# Tuning an antibody against a Cryptosporidium Aha1-like protein

The target was a Cryptosporidium protein containing an Activator of Hsp90 ATPase homologue 1/2-like C-terminal domain.

Target sequence: MTTISSKAYFRVPPSILYQSMLDERELTRLALGSPCKMDASIGGKFSLYNNYVEGEIEYLEPSRKIVQKWRCNSWKPDVYSKVTIEFLDIIGETDCTEIVLKQTSIPSLDKFGNPGCSDQCLIGWESNFWDRFEKVLGYPRLK

Starting antibody Fv: VH: DVQLQQSGAELVRPGASVKLSCKASGYTFTNHAMHWVKQTPVHGLEWIGAINPETDFEAYSQKFKGKATKTADKSSSTAYMELRSLTSEDSAVYYCTILDAFWNYFEYWGQGTLVTVSS VL: DIVMTQSPKSMSMSVGERVTLSCKASENINRRLSWYQQKPEQSPKLLIYGATIRHTGVPDRFTGSGSATDFTLTLSSVQAEDLADYYCGQAQVLPATFGAGTKLELK

Backbone model:
């Protein structure tokens, strides 16, 4: 079991980024048309990237924090990581956000015995979310 | 096994239109957008656009807007691309292909359809 | 649009030689680069995805490396069946874009 952290900085308010993580149509755009489903309530289930990712919302603090059970479909059945996403103001800046993501309990091996689950998650957050927030949704990225 | 079976070669006159087909099997058709790629010796591989009728996803390369129109028939698991106002520059091999949802590589390709535009 | 620049345009090799092909992206695409092989009159065939991960059935002599903007494909010992065109491509964002290709020929 491993832990990763991922950070990203944007010139948009926390409310915008928070909503984009929970909006089914925006998630589908981030997935370049792959099906996504999102029940944006505590206990709500979600499926991203044609069910490559699935999970359940554990906690919501509007515009500030999301906690999820989260797994790739390549992991053993019923193995979940915990993802905590925080949307923080940047000191000295208006309408800017620091995203801080922490993911714990990532399995060391997938269901086929392959290593690299944590590296795959880290790459996925950067490529499929943060970079696409800028390149697909048009949110200017800082640094 | 995933298969993408494309329609046969087309010989067409300038100014005409042609409609190419791509029949999918071995997966749930609506789980993936169908992508189209043009290949010529001069320009190599050029992405044309993509459509998924289930998700309302549709995208076109700016170069091909107005030239290409994509449709799909869920009941027959067949994607179509119509090329209009053909010129010699539209002579190419056209592929349908599927993009991996997470890693975003083109894993499965149709066999290609040769379109030849000649006077 | 992200421009993919491949080099060299072509090269002639003898069986057993080591070959390195280059691909450069105009923007950071992280590790979201794929390599394709295309033999005459065939459709492209995926070799490498995620910059470094071999697709199923691809021989060990093919190795992908690089990240961000600079990527390479290395064949450790070229075989006769490796005669083909090689393309890099990205679909991190749309439009998907491909390099102009490298033609590998045997002497």
């Amino acid at each position: 079991m491993t832990t990763i952290s991922s950070k990203a900085y944007f010139r948009v308010p926390p409310s915008i980024l928070y909503q984009s993580m929970l909006d089914e149509r925006e998630l589908t755009r981030l997935a370049l048309g792959s099906p996504c489903k999102m029940d944006a309530s505590i206990g709500g289930k979600f499926s991203l990237y044609n069910n490559y990712v699935e999970g359940e919302i554990e906690y919501l603090e509007p515009s500030r924090k999301i906690v999820q059970k989260w797994r790739c479909n390549s992991w053993k059945p019923d193995v979940y990581s915990k993802v905590t996403i925080e949307f923080l103001d940047i000191i000295g800046e208006t309408d800017c956000t620091e995203i801080v993501l922490k993911q714990t309990s990532i399995p060391s091996l997938d269901k086929f015995g392959n290593p690299g689950c944590s590296d795959q998650c880290l790459i996925g957050w950067e490529s499929n979310f943060w970079d696409r927030f800028e390149k697909v949704l048009g949110y200017p990225r800082l640094k | 096994d995933v298969q993408l079976q494309q329609s046969g070669a087309e010989l067409v006159r300038p100014g005409a239109s042609v409609k190419l087909s791509c029949k999918a099997s071995g997966y749930t058709f609506t789980n993936h957008a169908m992508h189209w790629v043009k290949q010529t010796p001069v320009h190599g591989l050029e992405w044309i656009g993509a459509i998924n009728p289930e998700t309302d996803f549709e995208a076109y390369s700016q170069k091909f807007k107005g030239k290409a129109t994509k449709t799909a028939d869920k009941s027959s698991s067949t994607a179509y691309m119509e090329l209009r106002s053909l010129t010699s520059e539209d002579s190419a091999v056209y592929y349908c292909t599927i993009l991996d949802a997470f890693w975003n590589y083109f894993e499965y390709w149709g066999q290609g359809t040769l379109v030849t535009v000649s006077s | 649009d992200i421009v993919m620049t491949q080099s060299p345009k072509s090269m002639s090799m003898s069986v057993g030689e080591r070959v390195t092909l280059s691909c450069k992206a105009s923007e950071n695409i992280n590790r979201r680069l794929s390599w394709y092989q295309q033999k005459p009159e065939q459709s492209p065939k995926l070799l490498i995805y995620g910059a470094t991960i071999r697709h199923t059935g691809v021989p060990d002599r093919f190795t992908g490396s690089g990240s961000a903007t600079d990527f390479t494909l290395t064949l450790s010992s070229v075989q006769a069946e490796d005669l083909a065109d090689y393309y890099c491509g990205q679909a991190q964002v749309l439009p998907a874009t491909f390099g102009a290709g490298t033609k590998l020929e045997l002497k």

The site combined a loop at L32 to P35 and nearby helical R25 and T28, an aromatic patch at Y49 and Y52, and a largely polar helical stretch from D119 to K135.

Antibody residues are marked VH or VL, and unmarked residue numbers belong to the target. Numbering runs sequentially along each chain. All structures and outcomes here are model predictions, not experimental results. Each variant was built on and compared with the current lead, initially the starting design.

## VL N to D at position 30, L to V at position 94

When aspartate entered CDR-L1 and valine entered CDR-L3, the predicted complex was far weaker. VL N30 had hydrogen-bonded to S127, and VL L94 had rested against L32. The variant could not be placed reliably, so its contacts offered no explanation.

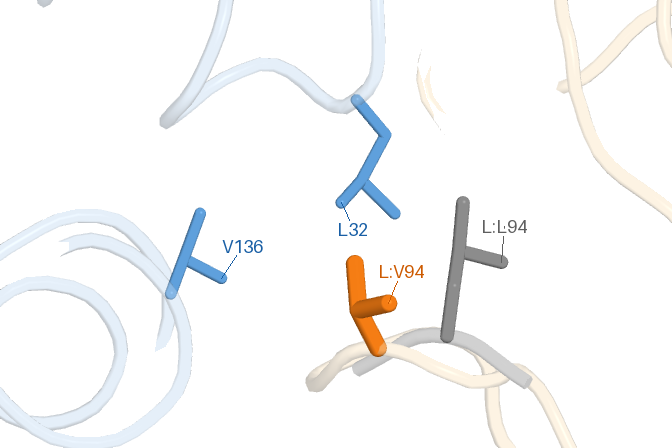
VL L to V at position 94 near L32 and V136, with the old side chain gray, the new orange and target residues blue. These views use one predicted model apiece and draw its polar contacts as dashes; the discussion ignores those that don't recur across predictions.

## VH N to D at position 31, T to V at position 55

The call on aspartate in CDR-H1 with valine in CDR-H2: far better predicted binding. VH D31 stayed against N50 and added a backbone hydrogen bond. VH T55 had only grazed T28, G33 and P35, whereas valine settled against them. Trading a hydroxyl for a methyl probably suited that mostly nonpolar surface, though neither mutation was tested alone. This became the current lead.

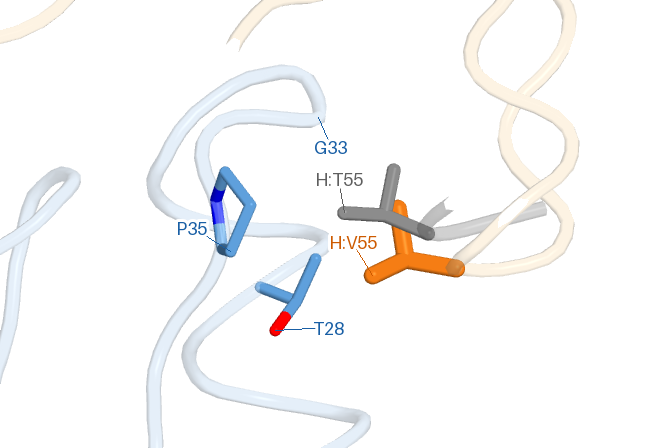
VH T to V at position 55, with T28, G33 and P35.

## VL E to Q at position 27, L to I at position 94

The takeaway for glutamine in CDR-L1 with isoleucine in CDR-L3: predicted binding deteriorated. VL I94 still met L32, but neutral VL Q27 gave up glutamate's salt bridge to K135, the likelier cost.

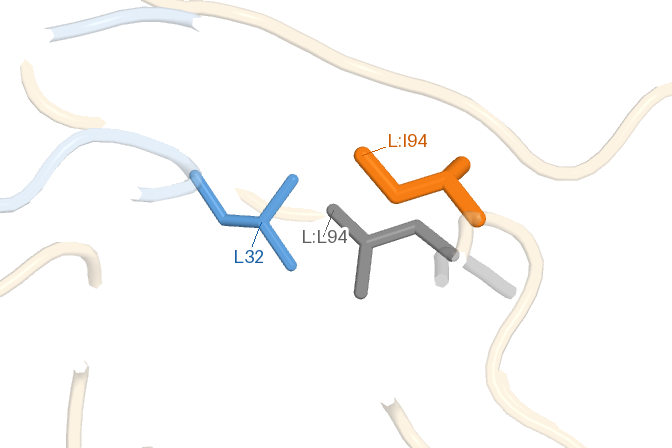
VL L to I at position 94, beside L32.

## VH F to L at position 57, VL R to K at position 31

With leucine in CDR-H2 and lysine in CDR-L1, the modelled complex was weaker. The pose shifted, and VH L57 met L32 and V136 where the ring had covered L32 and G33. VL K31 lost arginine's salt bridge to D119 and its contact with I123, despite keeping the charge.

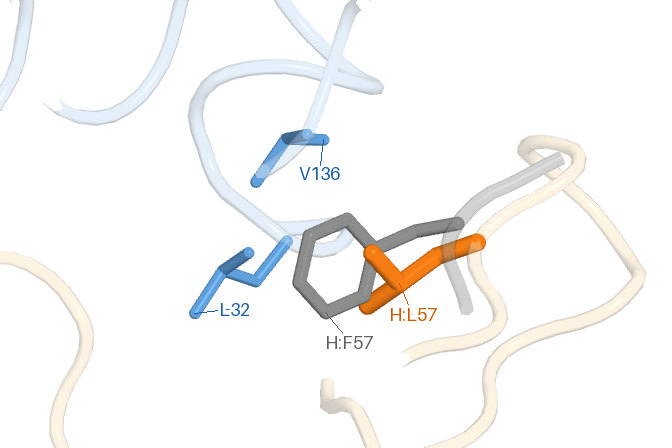
VH F to L at position 57 near L32 and V136, with the old binder overlaid on the new pose.

## VL R to H at position 32, Q to D at position 92

For histidine in CDR-L1 with aspartate in CDR-L3, the computed call was far worse. VL H32 hydrogen-bonded to S127, where arginine had leaned. VL Q92 had hydrogen-bonded to D131 and the S127 backbone; aspartate lost those bonds and put negative charge beside D131. That may have outweighed its new salt bridge to R132.

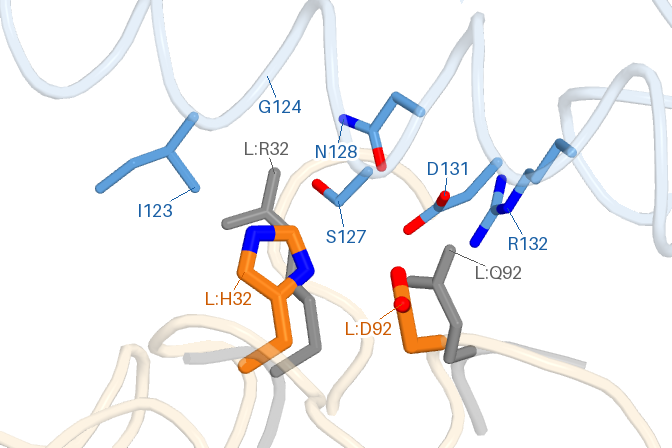
VL R to H at position 32 and Q to D at position 92, near S127, D131 and R132.

## VH F to P at position 102, VL N to Y at position 30

The takeaway for proline in CDR-H3 with tyrosine in CDR-L1: predicted binding improved. VL N30 had hydrogen-bonded to S127, while the larger tyrosine lay across E126, S127 and D131 and hydrogen-bonded to the acids. VH P102 kept Y49 and Y52 but lost N128. Tyrosine's reach plausibly helped, although the pairing left credit uncertain. Both mutations were carried forward.

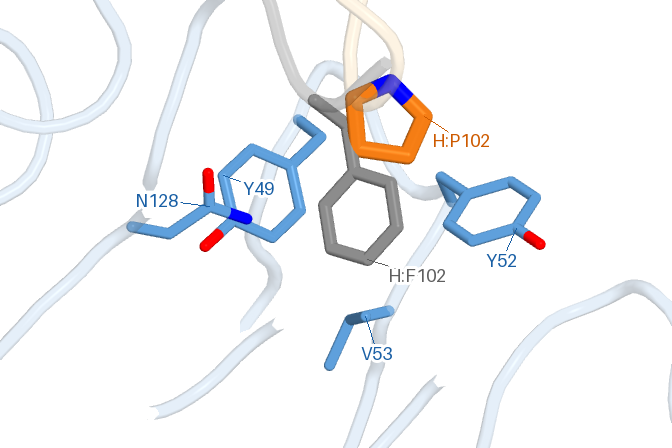
VH F to P at position 102, with Y49, Y52 and N128.

## VH N to S at position 52, D to I at position 56

When serine and isoleucine entered CDR-H2, predicted binding was about the same. VH S52 lost asparagine's hydrogen bond to the G33 backbone, and VH I56 lost aspartate's salt bridge to R25. Those links seemed dispensable, or were offset by VH F57 reaching T28. The current lead stayed.

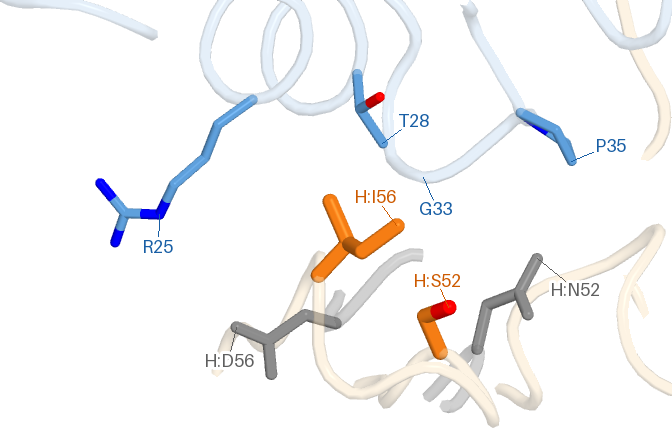
VH N to S at position 52 and D to I at position 56, near R25, T28 and G33.

## VH F to I at position 57, P to K at position 102

The call on isoleucine in CDR-H2 with lysine in CDR-H3: far worse predicted binding. In a shifted pose, VH I57 left L32 and G33 for R25, T28 and R29. VH K102 kept Y52 but lost Y49, and the VL E27 salt bridge to K135 broke, suggesting disruption well beyond the mutated sites.

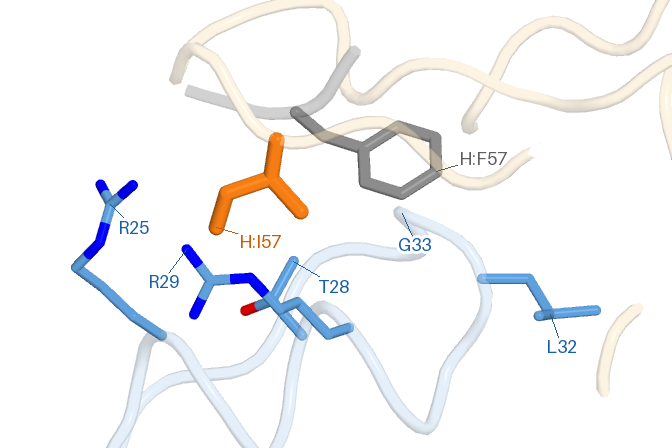
VH F to I at position 57, with R25, T28, R29, L32 and G33.

## VL Y to E at position 30, Q to H at position 92

The takeaway for glutamate in CDR-L1 with histidine in CDR-L3: modelled binding deteriorated sharply. VL E30 replaced tyrosine's hydrogen bonds to E126 and D131 with a probably repulsive negative charge. VL H92 still bonded to D131 but lost glutamine's hold on the S127 backbone.

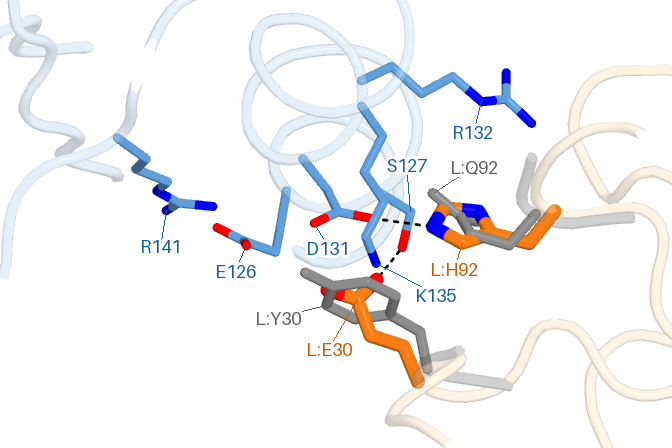
VL Y to E at position 30 and Q to H at position 92, near E126, S127 and D131.

## VL Y to T at position 30, Q to N at position 92

When threonine and asparagine took those same positions, the predicted complex was far weaker. VL T30 reached I123 and S127 but lost E126 and D131. VL N92, a methylene shorter than glutamine, lost the hydrogen bonds to S127 and D131. With no charge added, insufficient reach was a plausible cause.

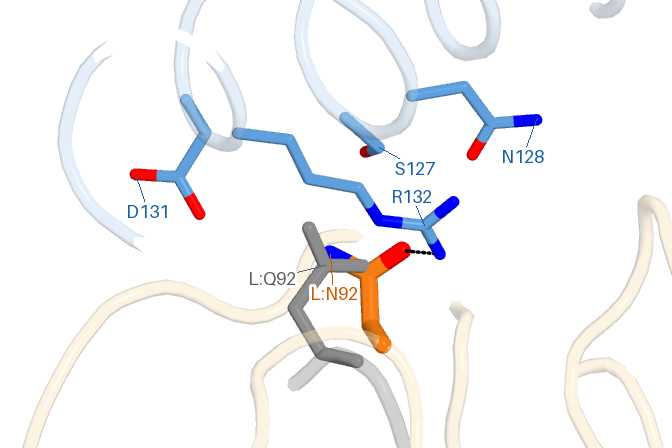
VL Q to N at position 92, with S127, N128, D131 and R132.

## VH F to Y at position 57, VL Y to N at position 30

For tyrosine in CDR-H2 with asparagine restored in CDR-L1, the computed call was worse. VH Y57 covered L32 and G33 as phenylalanine had. VL N30 fell back to its S127 hydrogen bond, so losing tyrosine's broad footprint on the helix looked the likelier explanation.

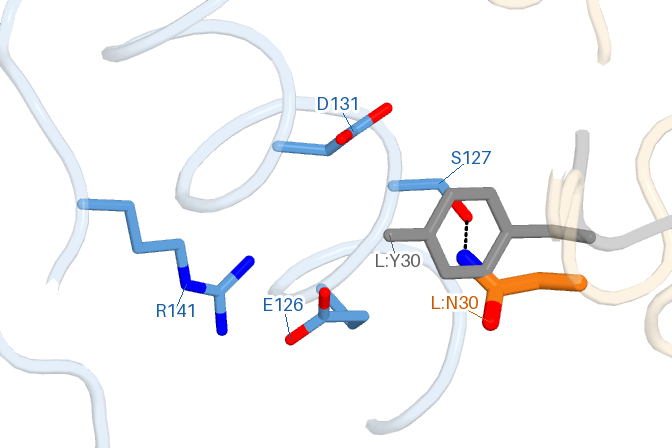
VL Y to N at position 30, with E126, S127 and D131.

## VH W to F at position 103, N to S at position 104

The takeaway for phenylalanine and serine in CDR-H3: predicted binding held steady. VH W103 had only brushed Q120, while phenylalanine leaned on Y52. VH S104 preserved the hydrogen bond to R132. The new aromatic contact brought no clear benefit, and neither mutation was kept.

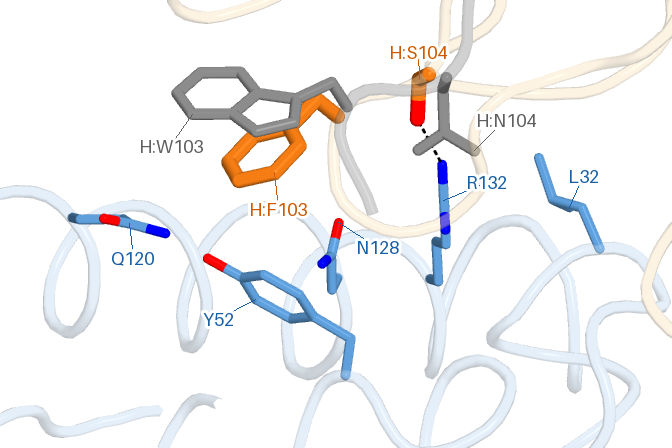
VH W to F at position 103 and N to S at position 104, near Y52, Q120 and R132.

## VH W to E at position 103, VL A to V at position 91

When glutamate entered CDR-H3 and valine entered CDR-L3, the predicted complex was tighter. Like their predecessors, VH E103 only skimmed Q120, and VL V91 only skimmed L32 and R132. Elsewhere, VH L99 left L32 and VH N104 lost its bond to R132. The contacts did not explain the gain, but this variant became the current lead.

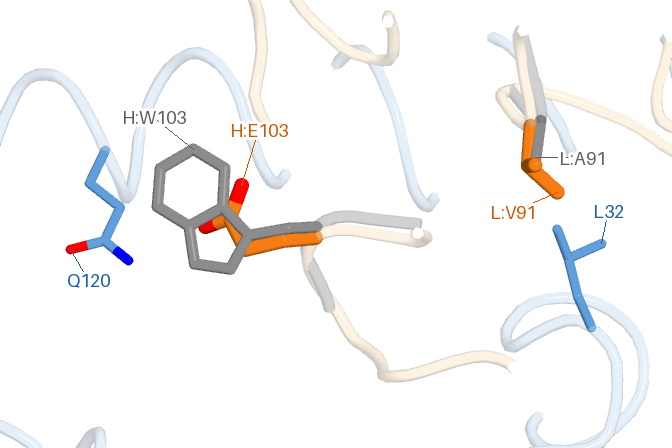
VH W to E at position 103 and VL A to V at position 91, with L32 and Q120.

## VH V to Y at position 55, VL R to N at position 31

The call on tyrosine in CDR-H2 with asparagine in CDR-L1: no real difference predicted. VH Y55 covered T28 and P35 just as valine had. VL N31 kept I123 but lost the D119 salt bridge, suggesting that the bridge was not essential. The current lead stood.

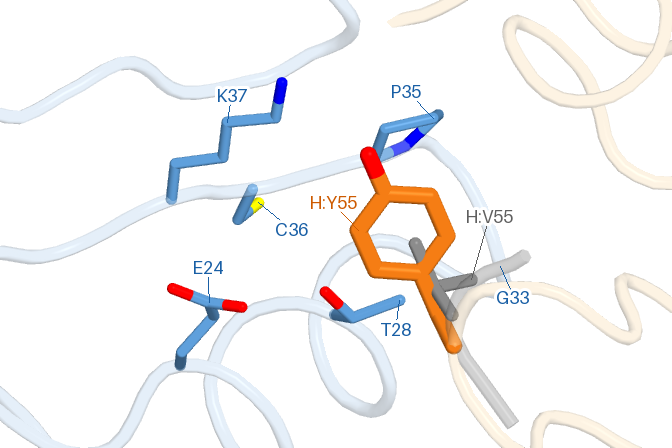
VH V to Y at position 55, with T28, G33 and P35.

## VH P to L at position 102, VL R to L at position 31

The takeaway for leucines in CDR-H3 and CDR-L1: modelled binding held steady, and neither was adopted. VH L102 took over proline's contacts with Y49 and Y52, as a nonpolar side chain might. VL L31 stayed against I123 without the bridge to D119.

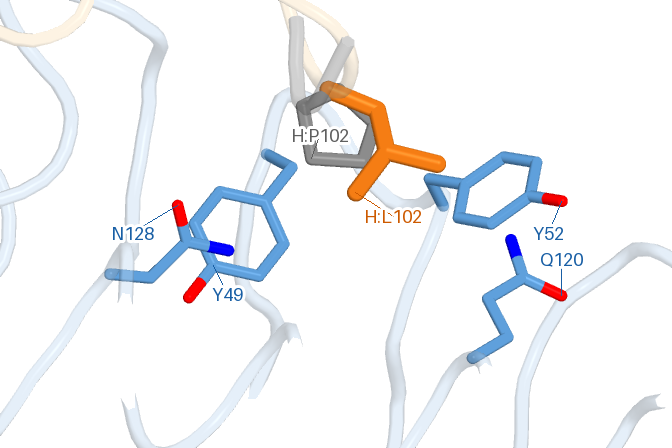
VH P to L at position 102, with Y49, Y52, Q120 and N128.

## VL R to K at position 32, V to F at position 93

With lysine in CDR-L1 and phenylalanine in CDR-L3, predicted affinity was essentially no different. VL K32 retained arginine's hydrogen bonds to S127 and N128. VL F93 extended valine's K135 contact to D131 and R132, but VL Q92 lost its bond to D131, perhaps cancelling any gain. The current lead remained.

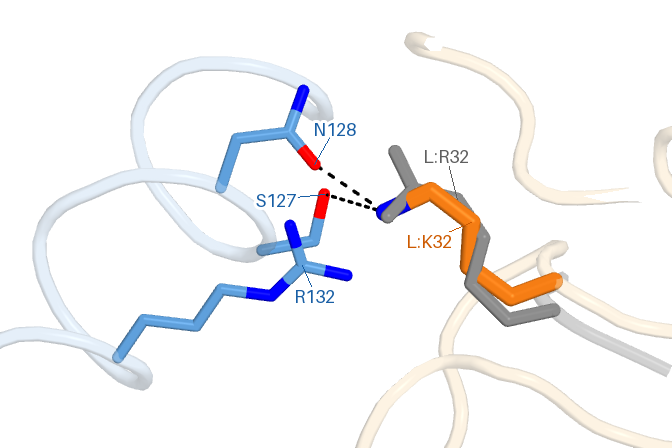
VL R to K at position 32, with S127, N128 and R132.

## VH D to Y at position 56, F to A at position 57

For tyrosine and alanine in CDR-H2, the computed call was far worse. VH Y56 lost the R25 salt bridge, and VH A57 touched R29 instead of L32 and G33. Since losing that bridge had been tolerated earlier, the missing phenylalanine ring was the stronger suspect.

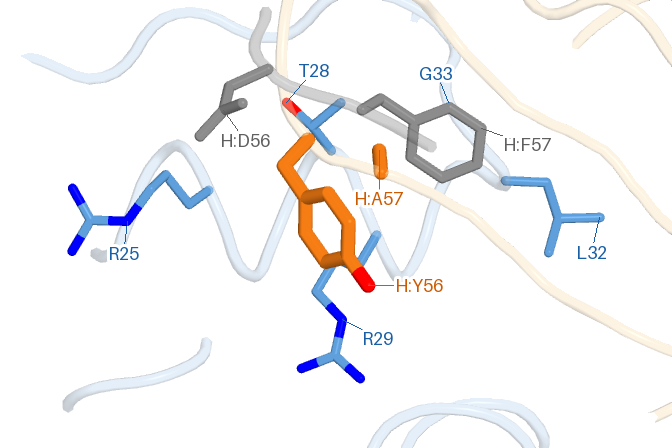
VH D to Y at position 56 and F to A at position 57, near R25, R29, L32 and G33.

## The final design and what the target wants

The best design, predicted to bind far better than the start, was the variant that added VH E103 and VL V91. It also carried VH D31, VH V55, VH P102 and VL Y30.

Final sequence: VH: DVQLQQSGAELVRPGASVKLSCKASGYTFTDHAMHWVKQTPVHGLEWIGAINPEVDFEAYSQKFKGKATKTADKSSSTAYMELRSLTSEDSAVYYCTILDAPENYFEYWGQGTLVTVSS VL: DIVMTQSPKSMSMSVGERVTLSCKASENIYRRLSWYQQKPEQSPKLLIYGATIRHTGVPDRFTGSGSATDFTLTLSSVQAEDLADYYCGQVQVLPATFGAGTKLELK

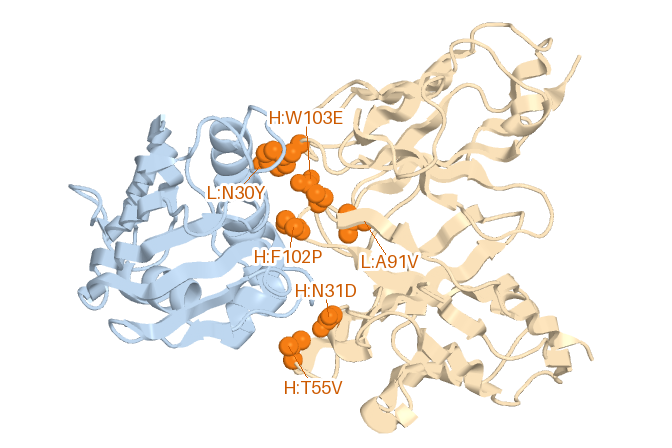
The final complex, with the target pale blue, the binder pale orange and mutated side chains as orange spheres.

Along the polar helix, the predictions favored long, neutral hydrogen bonders: VL Y30 against E126, S127 and D131, and VL Q92 reaching S127 and D131. They also favored an acid, VL E27, opposite K135.

On the less polar surfaces, they favored aromatic VH F57 over L32 and G33, valine or tyrosine at VH 55 against T28 and P35, and proline or leucine at VH 102 against Y49 and Y52. VH D31 beside N50 accompanied a gain, as did VH E103 and VL V91 for unclear reasons. The salt bridges to R25 and D119 appeared optional.

Because mutations came in pairs, these preferences remain inferences. The predictions argued against acids or shorter side chains at VL 30 and VL 92, neutralizing VL E27, and removing the aromatic ring at VH 57.